# An antibody Fv against a multi-ubiquitin domain-containing protein

The target is a multi-ubiquitin domain-containing protein from Bacillota: MNDHVKETRYYVNGEPYDAMRHKLTVREILEIAGLTPVEDYRLIRENGNKEFTDYNEEVPISKNESFMALYKGVTPTSWR

The starting Fv, numbered sequentially along each chain: VH: EVQLLESGGDLIQPGGSLRLSCAASGVTISDYGMSWVRQAPGKGLEWVSIIYASGLTQYADSVKGRFTISRDNSKNTLYLQMHSLRAEDTAVYYCARGGGFNYMDVWGKGTTVTVSS VL: DIVMTQSPSFLSASVGDRVTITCRASQGNSRLRAWYQQKPGKAPKLLIQAFNRLASGVPSRFSGSGSGTEFTLTISSLQPEDFATYYCQQFYLNRWTFGQGTKVEIK

The two are predicted to dock like this:
């Protein structure tokens, strides 16, 4: 009946976003959340605790999907 | 000292086309989300479009299908291609850098677009 | 549609006054909120990011606060250079939405 393209609500660190496509890359998810440079962050799907290590991987966005983005958080020099 | 300088604003008739440019210095724009924000005379600010570092683009509903944001990384320049211009598109157009996609920490001086018969 | 409503739209104040500007979002309780200052003929300047964090170089007389759909900008002791128009902004559901502005004029 309807050609149905609906934005799907998802969350990153508790903030809501609407997905423009049914899949987004890890990079896109982090950029839209304002978490740049994206390489400084880990993205985890909370349901099942799946960590995405490939920033170019396309991630299906389920309704009300919740992600956690964690800063990798080590001073990169001299800490040994 | 990050600097953004817009150009290409003009007086144009309804239905016309224009391309705005934003030349950047002191920053590599391909590392950031870059936006266009406009301000109609005597009015407030209106977000128009963003291009993310990845190349992903988003548009305000009022311009979707008529405006195209792009960049040329070799020239460190952001563009806004505008088609099917309307009187309500009359505004000063600002180029802005996103300081984390959710706020705009560097702004250009603006370029004026006037759409009038 | 998300609407940001500032109160008041105009205010007249003297140097040294405490000024409070309120912004109400029709939707959203996001902490991704900002305040901008704009002087006539000039581009906006970021004052507050992440609803309560001062941008680099902004004097400490400016502060932000809020919760839920409402947030505020406070100027604790207004200075001559603070007479300007102030805009709130929210990023919510992939949209940058600005308030209509508050013009702060000399009394």
């Amino acid at each position: 009946m309807n050609d149905h393209v609906k934005e799907t609500r998802y969350y990153v660190n508790g903030e809501p976003y609407d997905a423009m496509r049914h899949k987004l890359t890890v990079r896109e998810i982090l950029e839209i959340a304002g978490l740049t440079p994206v390489e400084d962050y880990r993205l985890i799907r909370e349901n099942g605790n799946k960590e995405f290590t490939d920033y170019n991987e396309e991630v299906p966005i389920s309704k009300n999907e919740s992600f956690m983005a964690l800063y990798k958080g080590v001073t990169p020099t001299s800490w040994r | 000292e990050v600097q953004l300088l817009e150009s290409g604003g003009d007086l144009i008739q309804p239905g016309g086309s224009l391309r705005l440019s934003c030349a950047a210095s002191g920053v590599t724009i391909s590392d950031y989300g870059m936006s266009w924000v406009r301000q109609a005379p005597g009015k407030g600010l209106e977000w128009v479009s963003i291009i993310y570092a990845s190349g992903l683009t988003q548009y305000a509903d009022s311009v979707k299908g008529r405006f195209t944001i792009s960049r040329d990384n070799s020239k460190n320049t952001l563009y806004l291609q505008m088609h099917s211009l309307r009187a309500e598109d009359t505004a000063v157009y600002y180029c802005a850098r996103g300081g984390g996609f959710n706020y705009m920490d560097v702004w250009g001086k603006g370029t004026t677009v006037t759409v009038s018969s | 549609d998300i609407v940001m409503t500032q109160s008041p739209s105009f205010l007249s104040a003297s140097v040294g006054d405490r000024v409070t500007i309120t912004c109400r979002a029709s939707q959203g309780n996001s902490r991704l909120r900002a305040w901008y200052q704009q002087k006539p003929g000039k581009a906006p300047k970021l004052l507050i990011q992440a609803f309560n964090r001062l941008a680099s170089g902004v004097p400490s007389r400016f502060s932000g606060s809020g919760s839920g759909t409402e947030f505020t900008l406070t100027i604790s002791s207004l200075q001559p250079e603070d007479f300007a128009t102030y805009y709130c902004q929210q990023f919510y559901l992939n949209r940058w939405t600005f308030g209509q502005g508050t013009k702060v004029e000399i009394k």

Every structure and binding outcome described here is a computational prediction, not a measurement.

## The heavy-chain loops and the rim of the site

The first mutant, heavy-chain p.Tyr52Met + p.Leu56Gln + light-chain p.Ser30Phe, is predicted to bind far more weakly than the starting template. Originally, Tyr52 and Leu56 cover target Ile32, and Ser30 hydrogen-bonds to target Glu15. Losing nonpolar cover and a hydroxyl could both hurt, but the mutant has no reliable placement to inspect.

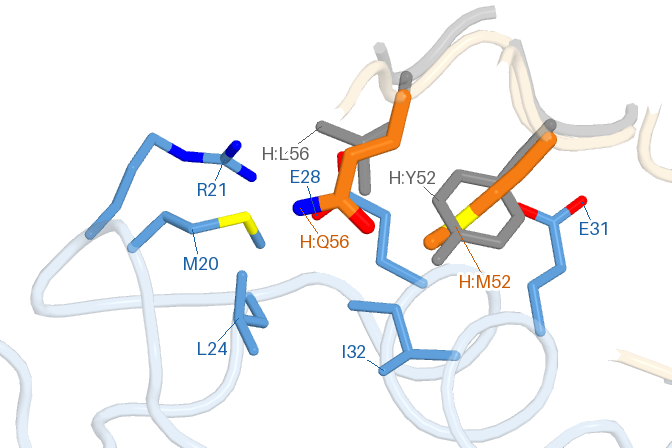
Heavy-chain p.Tyr52Met + p.Leu56Gln overlaid on the template pose near target Glu28, Glu31 and Ile32, with old side chains gray, new ones orange and target residues blue. Each close-up shows one of several predicted models, with close polar atoms joined by dashes; the text goes by what most predictions agree on, which may be fewer bonds.

With heavy-chain p.Tyr52Arg + p.Phe101Trp + light-chain p.Asn94Gln, predicted binding is greatly reduced. The swaps put charge where a ring met target Ile32, enlarge a residue grazing target Gly34, and lengthen the amide bonded to the backbone of target Asp18. No dependable complex emerges to separate their effects.

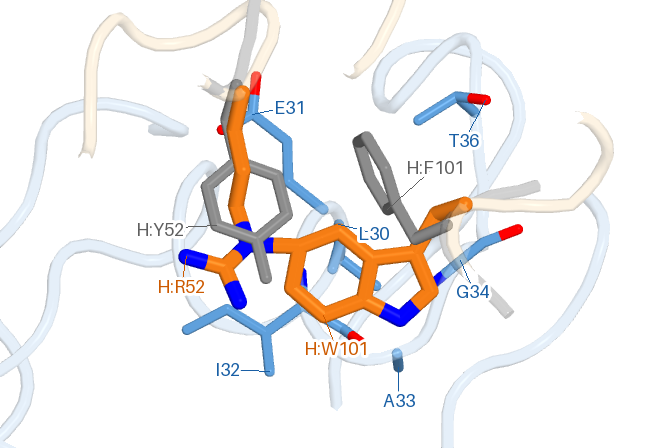
Heavy-chain p.Tyr52Arg + p.Phe101Trp overlaid on the template pose near target Glu31, Ile32 and Gly34.

Heavy-chain p.Ala53Asp is predicted to diminish binding sharply. Ala53 just brushes target Glu31, so an aspartate would plausibly bring like charges together, although its actual position is uncertain.

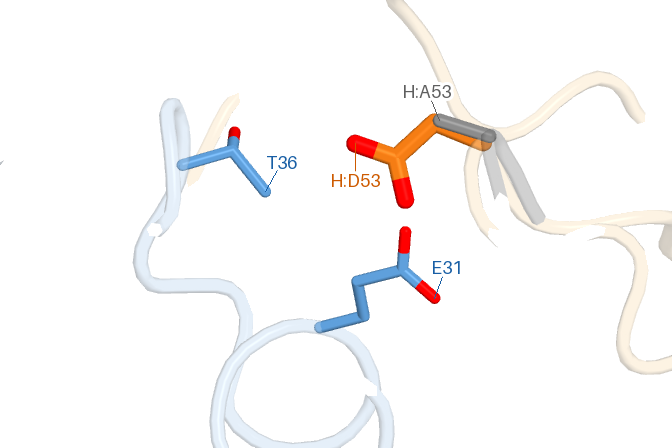
Heavy-chain p.Ala53Asp overlaid on the template pose beside target Glu31 and Thr36.

Heavy-chain p.Gly100Tyr + p.Phe101Asn + p.Asn102Tyr is expected to be a much weaker binder. These CDR-H3 positions originally skim target Ala33 and Gly34. Redistributing their aromatic bulk may spoil the loop's fit, and the mutant cannot be placed convincingly.

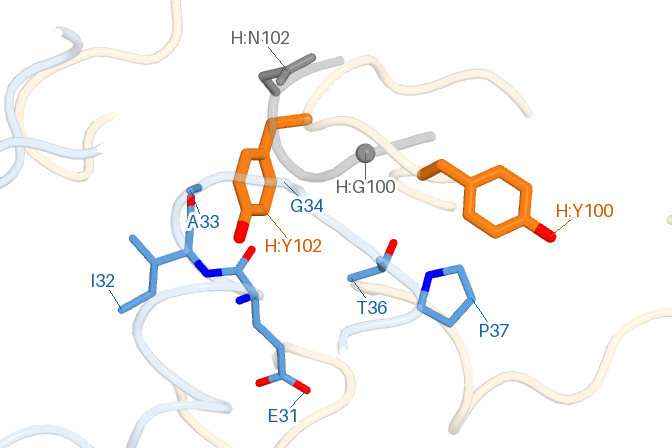
Heavy-chain p.Gly100Tyr + p.Asn102Tyr overlaid on the template pose near target Ala33 and Gly34.

## CDR-H2, CDR-H3 and CDR-L3 along the helix and strand

For heavy-chain p.Ser54Phe + light-chain p.Phe91Ser + p.Asn94His, predicted binding is heavily reduced. Ser54 hydrogen-bonds to target Glu31 through both backbone and side chain, Phe91 rests against target Tyr17, and Asn94 holds target Asp18. A hydroxyl, a ring and an amide go together, and the new contacts are unresolved.

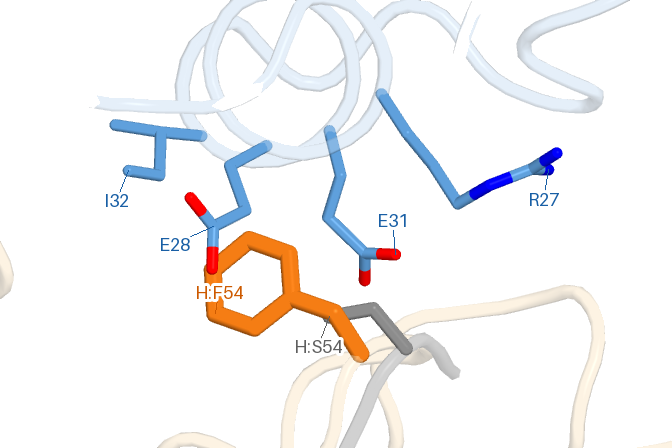
Heavy-chain p.Ser54Phe beside target Arg27, Glu28 and Glu31.

Heavy-chain p.Gly100Phe + light-chain p.Tyr92Glu + p.Leu93Asn is predicted to bind much more weakly. Tyr92 and Leu93 lie against target Pro16, with Leu93 also reaching target Arg9. Small polar groups probably cover proline poorly, but with no trustworthy pose, the ring added near target Gly34 could also contribute.

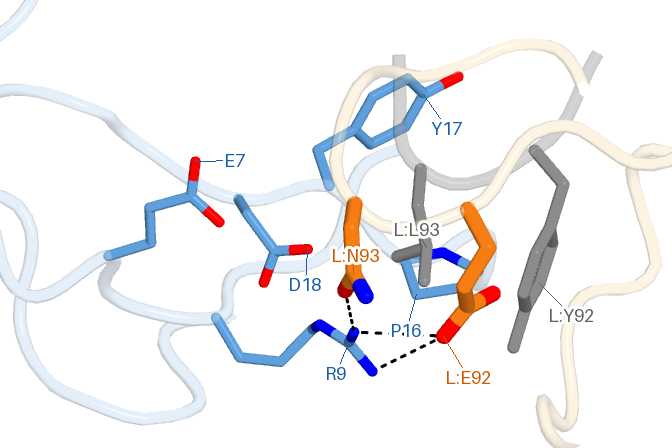
Light-chain p.Tyr92Glu + p.Leu93Asn near target Arg9, Pro16 and Asp18.

Heavy-chain p.Ala53Asn + p.Leu56Ile + light-chain p.Tyr92Arg is predicted to diminish binding severely. Asparagine adds bulk beside target Glu31, isoleucine reshapes the contact with target Glu28 and Ile32, and arginine replaces the ring on target Pro16. Any of these might explain why no clear arrangement is found.

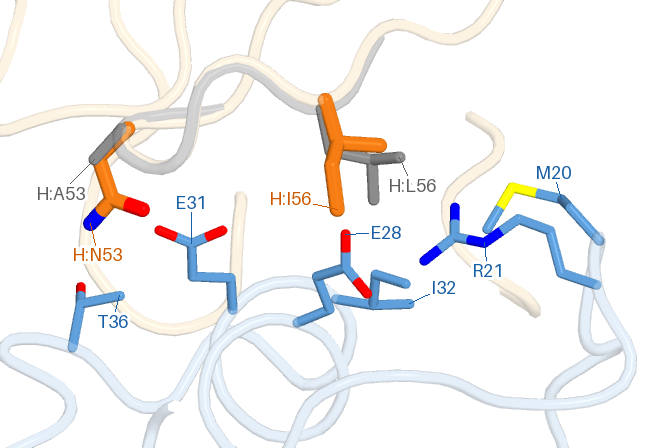
Heavy-chain p.Ala53Asn + p.Leu56Ile overlaid on the template pose near target Glu28, Glu31 and Ile32.

Heavy-chain p.Tyr52Phe alone is expected to give a far weaker binder. It removes only a hydroxyl, with no identified hydrogen bond, from the ring against target Glu31 and Ile32. The contacts do not explain why the pose becomes unreliable in this template.

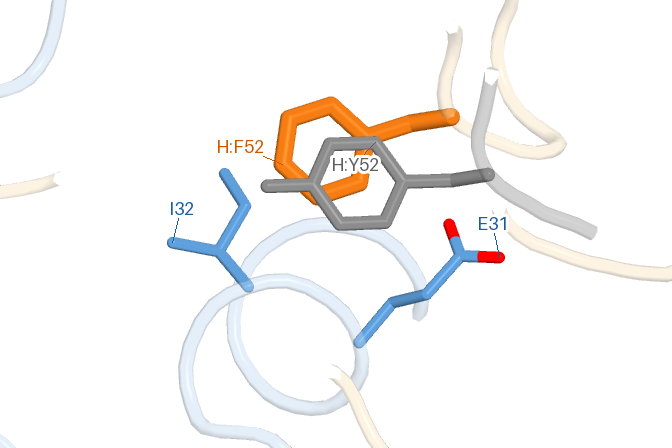
Heavy-chain p.Tyr52Phe beside target Glu31 and Ile32.

With heavy-chain p.Gly100Thr + p.Phe101Ile + light-chain p.Asn94Gly, predicted binding is again greatly reduced. Beta-branched residues may constrain CDR-H3 near target Gly34, while glycine removes the side chain that engaged target Asp18. The mutant's docking is too uncertain to say more.

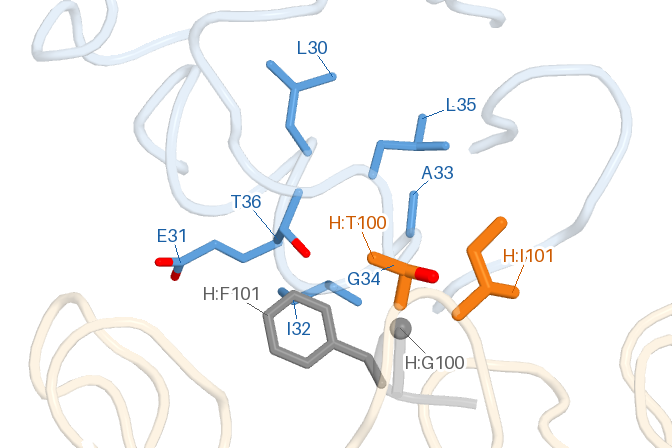
Heavy-chain p.Gly100Thr + p.Phe101Ile overlaid on the template pose near target Gly34 and Leu35.

## CDR-H3 and the end of the target helix

Heavy-chain p.Gly100Leu is predicted to boost binding. Where glycine only skimmed target Gly34, leucine reaches target Trp79, and heavy-chain Asn102 gains a hydrogen bond to the backbone of target Glu31. The added nonpolar contact may help seat the loop. This becomes the template.

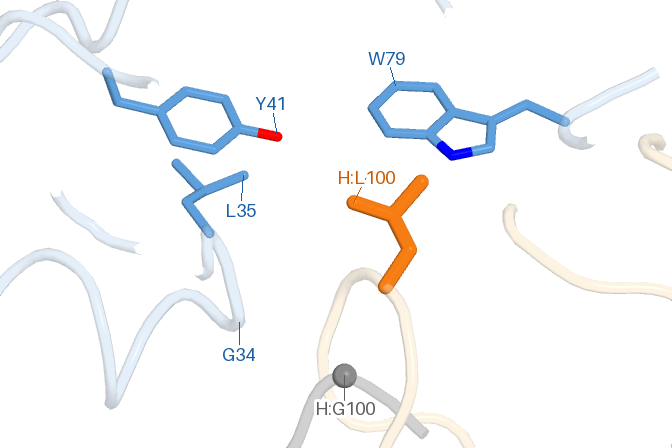
Heavy-chain p.Gly100Leu among target Gly34, Leu35, Tyr41 and Trp79.

Heavy-chain p.Gly98Val + p.Phe101Tyr + p.Asn102His is predicted to bind far more weakly. In the template, Phe101 pairs backbones with target Gly34 and touches Leu35, Asn102 bonds to the helix backbone, and Gly98 has no lasting target contact. The mutant yields no credible complex, for reasons these contacts leave open.

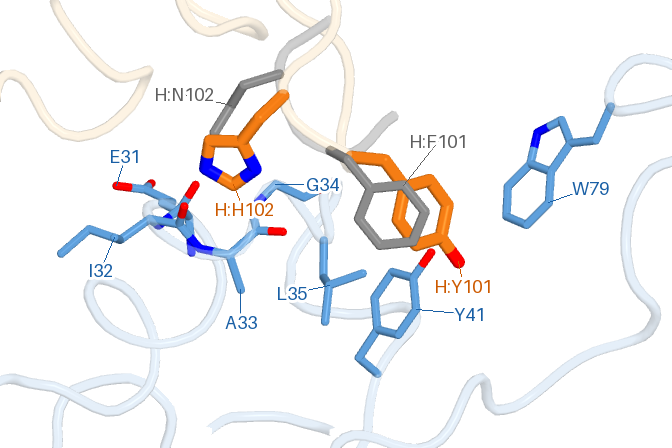
Heavy-chain p.Phe101Tyr + p.Asn102His overlaid on the template pose near target Glu31, Ile32, Gly34 and Leu35.

Heavy-chain p.Phe101Tyr + light-chain p.Leu32His + p.Phe91Tyr is expected to be a stronger binder. Tyr101 preserves its predecessor's contacts, and His32 stays against target Glu15. Position 91 trades contact with target Tyr17 for a hydrogen bond to the backbone of target Ile32, while light-chain Asn94 picks up Tyr17. The new hydroxyl at 91 plausibly helps, though it is not tested alone. All three swaps enter the template.

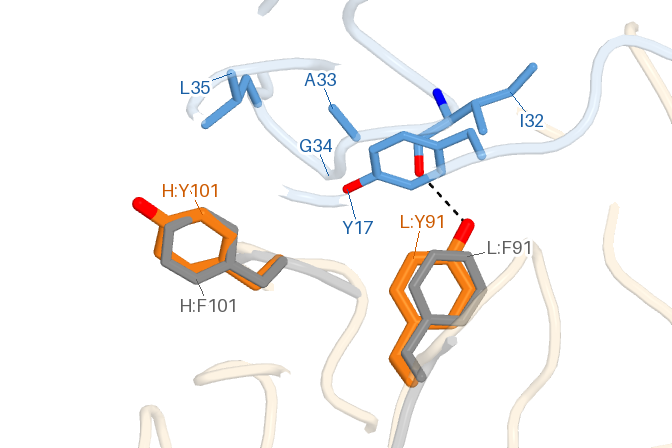
Heavy-chain p.Phe101Tyr + light-chain p.Phe91Tyr near target Tyr17, Ile32, Gly34 and Leu35.

With heavy-chain p.Gly98Val + p.Asn102His + p.Tyr103Arg, predicted binding is improved. Asn102 bonded to the backbone of target Glu31, and histidine extends this to Ile32 and Gly34 while nestling against Ala33. Arg103 reaches the backbone of target Arg80, which tyrosine did not, and Val98 makes no steady contact. These gains seem to outweigh the loss of light-chain bonds to target Glu15 and of heavy-chain Tyr52's contact with Ile32.

All three are carried forward. The template now contains Val98, Tyr101 and His102, the very combination that fared so poorly earlier, so their effect appears to depend on the surrounding residues.

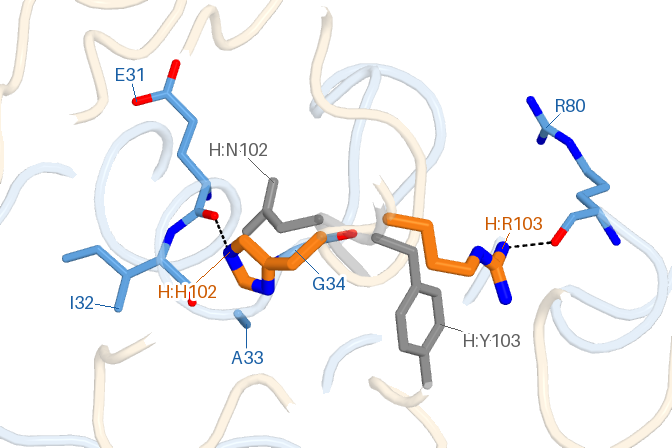
Heavy-chain p.Asn102His + p.Tyr103Arg with target Glu31, Ile32, Gly34 and Arg80.

## Charged residues around the edges

Heavy-chain p.Tyr52Phe + p.Leu100Arg + light-chain p.Ala50Ser leaves predicted binding essentially unchanged. Arg100 gives up leucine's contact with target Leu35 for a salt bridge to Asp40 and hydrogen bonds to Tyr41 and the Thr36 backbone. Lost backbone bonds from heavy-chain His102 and light-chain Tyr91 may offset this, and Ser50 drops a faint contact with target Ser78. Phe52 touches target Glu31 and Ile32, so its missing hydroxyl seems tolerable here. The template stays.

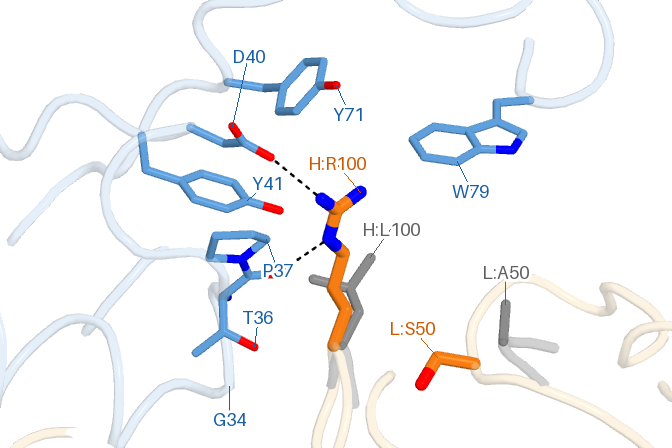
Heavy-chain p.Leu100Arg + light-chain p.Ala50Ser, with target Thr36, Asp40, Tyr41 and Trp79.

Heavy-chain p.Ser54Arg is predicted to diminish binding drastically. Serine fits beside target Arg27 while bonding to Glu31. Arginine probably disrupts that fit and brings positive charges together, though no firm pose confirms it.

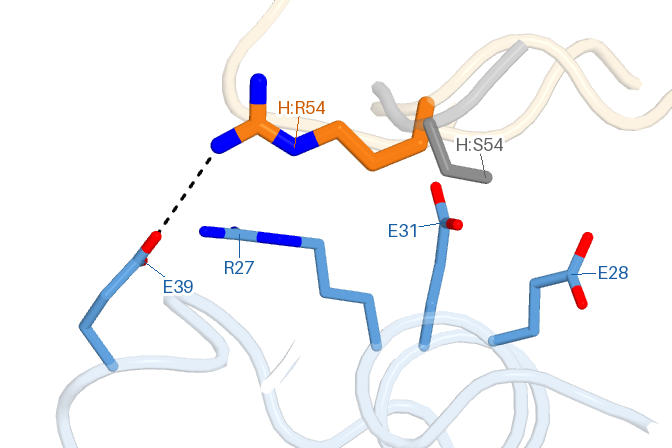
Heavy-chain p.Ser54Arg near target Arg27, Glu28 and Glu31.

Heavy-chain p.Ser54Lys + p.Leu100Arg + light-chain p.Asn29Ala is expected to be a weaker binder. Lys54 sits close to the like-charged target Arg27 and loses serine's bonds to Glu31. Arg100 again reaches target Asp40, with the same backbone bonds lost elsewhere, and Ala29 gives up a marginal contact with target Glu15. Given the arginine result at 54, lysine is the likeliest cause, and the template is retained.

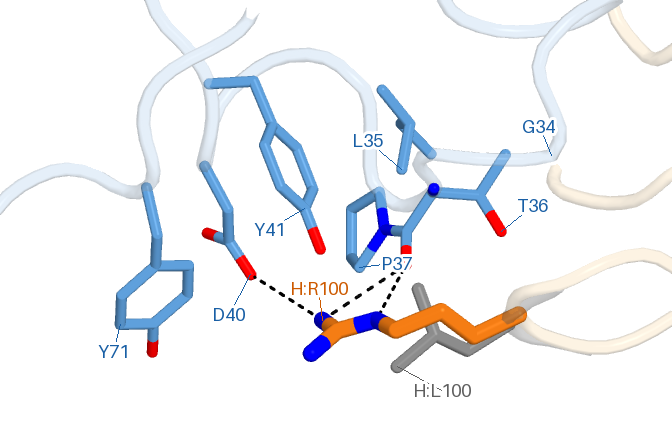
Heavy-chain p.Leu100Arg near target Thr36, Asp40 and Tyr41.

## CDR-L1 and the strand at target Glu15

Light-chain p.Ser30Glu + p.Gln49Val + p.Trp96Ile is predicted to bind more tightly. Ser30 only grazed target Glu15, whereas Glu30 bonds to it through its own backbone, so the new charge need not be responsible. Light-chain Asn29 gains contact with Glu15 and a bond to the Pro16 backbone, and Arg31 bonds to the backbone of target Asn13. Meanwhile, heavy-chain His102 loses its bonds to target Glu31 and Ile32.

Positions 49 and 96 make no steady target contact before or after, but might help reposition the loops. All three swaps are kept.

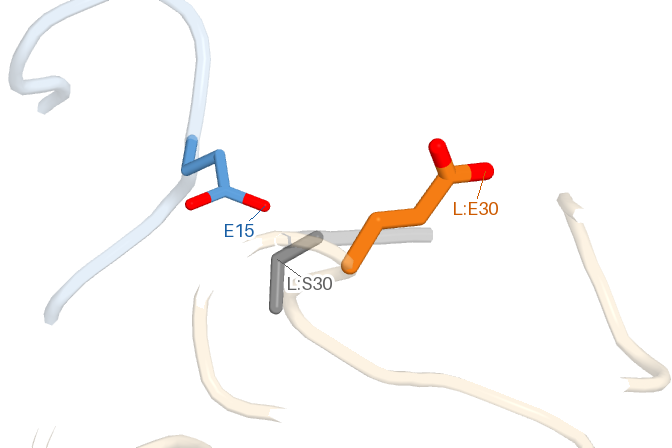
Light-chain p.Ser30Glu beside target Glu15.

## What this target wants

That mutant is the best overall and is predicted to bind far more tightly than the start, with a confidently modelled interface. It carries heavy-chain p.Gly98Val + p.Gly100Leu + p.Phe101Tyr + p.Asn102His + p.Tyr103Arg and light-chain p.Ser30Glu + p.Leu32His + p.Gln49Val + p.Phe91Tyr + p.Trp96Ile.

Its sequence is: VH: EVQLLESGGDLIQPGGSLRLSCAASGVTISDYGMSWVRQAPGKGLEWVSIIYASGLTQYADSVKGRFTISRDNSKNTLYLQMHSLRAEDTAVYYCARVGLYHRMDVWGKGTTVTVSS VL: DIVMTQSPSFLSASVGDRVTITCRASQGNERHRAWYQQKPGKAPKLLIVAFNRLASGVPSRFSGSGSGTEFTLTISSLQPEDFATYYCQQYYLNRITFGQGTKVEIK

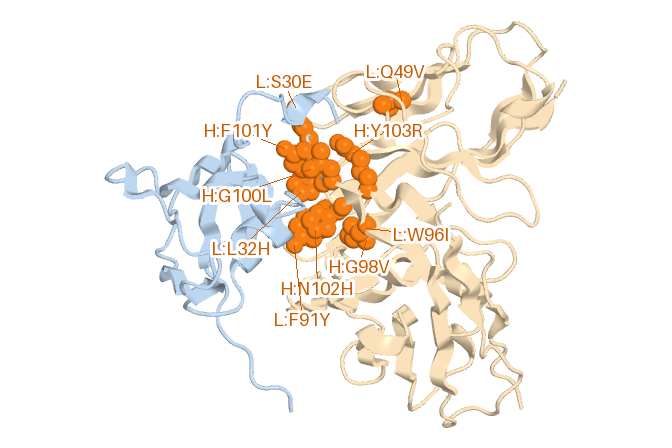
The final complex, with the target pale blue, the binder pale orange and side chains that differ from the start as orange spheres.

Along the target helix, the predictions favor a small hydrogen-bonding serine at heavy-chain 54, an aromatic at 52 against Glu31, and leucine at 56 over Glu28 and Ile32. At the helix end, they favor heavy-chain Leu100, the only gain isolated by a single swap, and an aromatic at 101, both against target Leu35. Heavy-chain His102 meets Ile32, though its benefit seems to depend on context.

On the strand side, the favored light chain offers hydrogen bonds from residues 29 to 31 to target Asn13, Glu15 and Pro16, including an Arg31 salt bridge to Glu15. Its His32 and Tyr91 rings meet target Tyr17, Tyr92 and Leu93 cover Pro16, and the Asn94 amide holds the Asp18 backbone. Support for these comes from contacts and combined swaps.

The predictions argue against long, positively charged side chains at heavy-chain 54, aspartate at heavy-chain 53 and, less certainly, stripping the nonpolar cover from target Pro16. They also caution against counting on a new salt bridge when backbone hydrogen bonds are lost alongside it.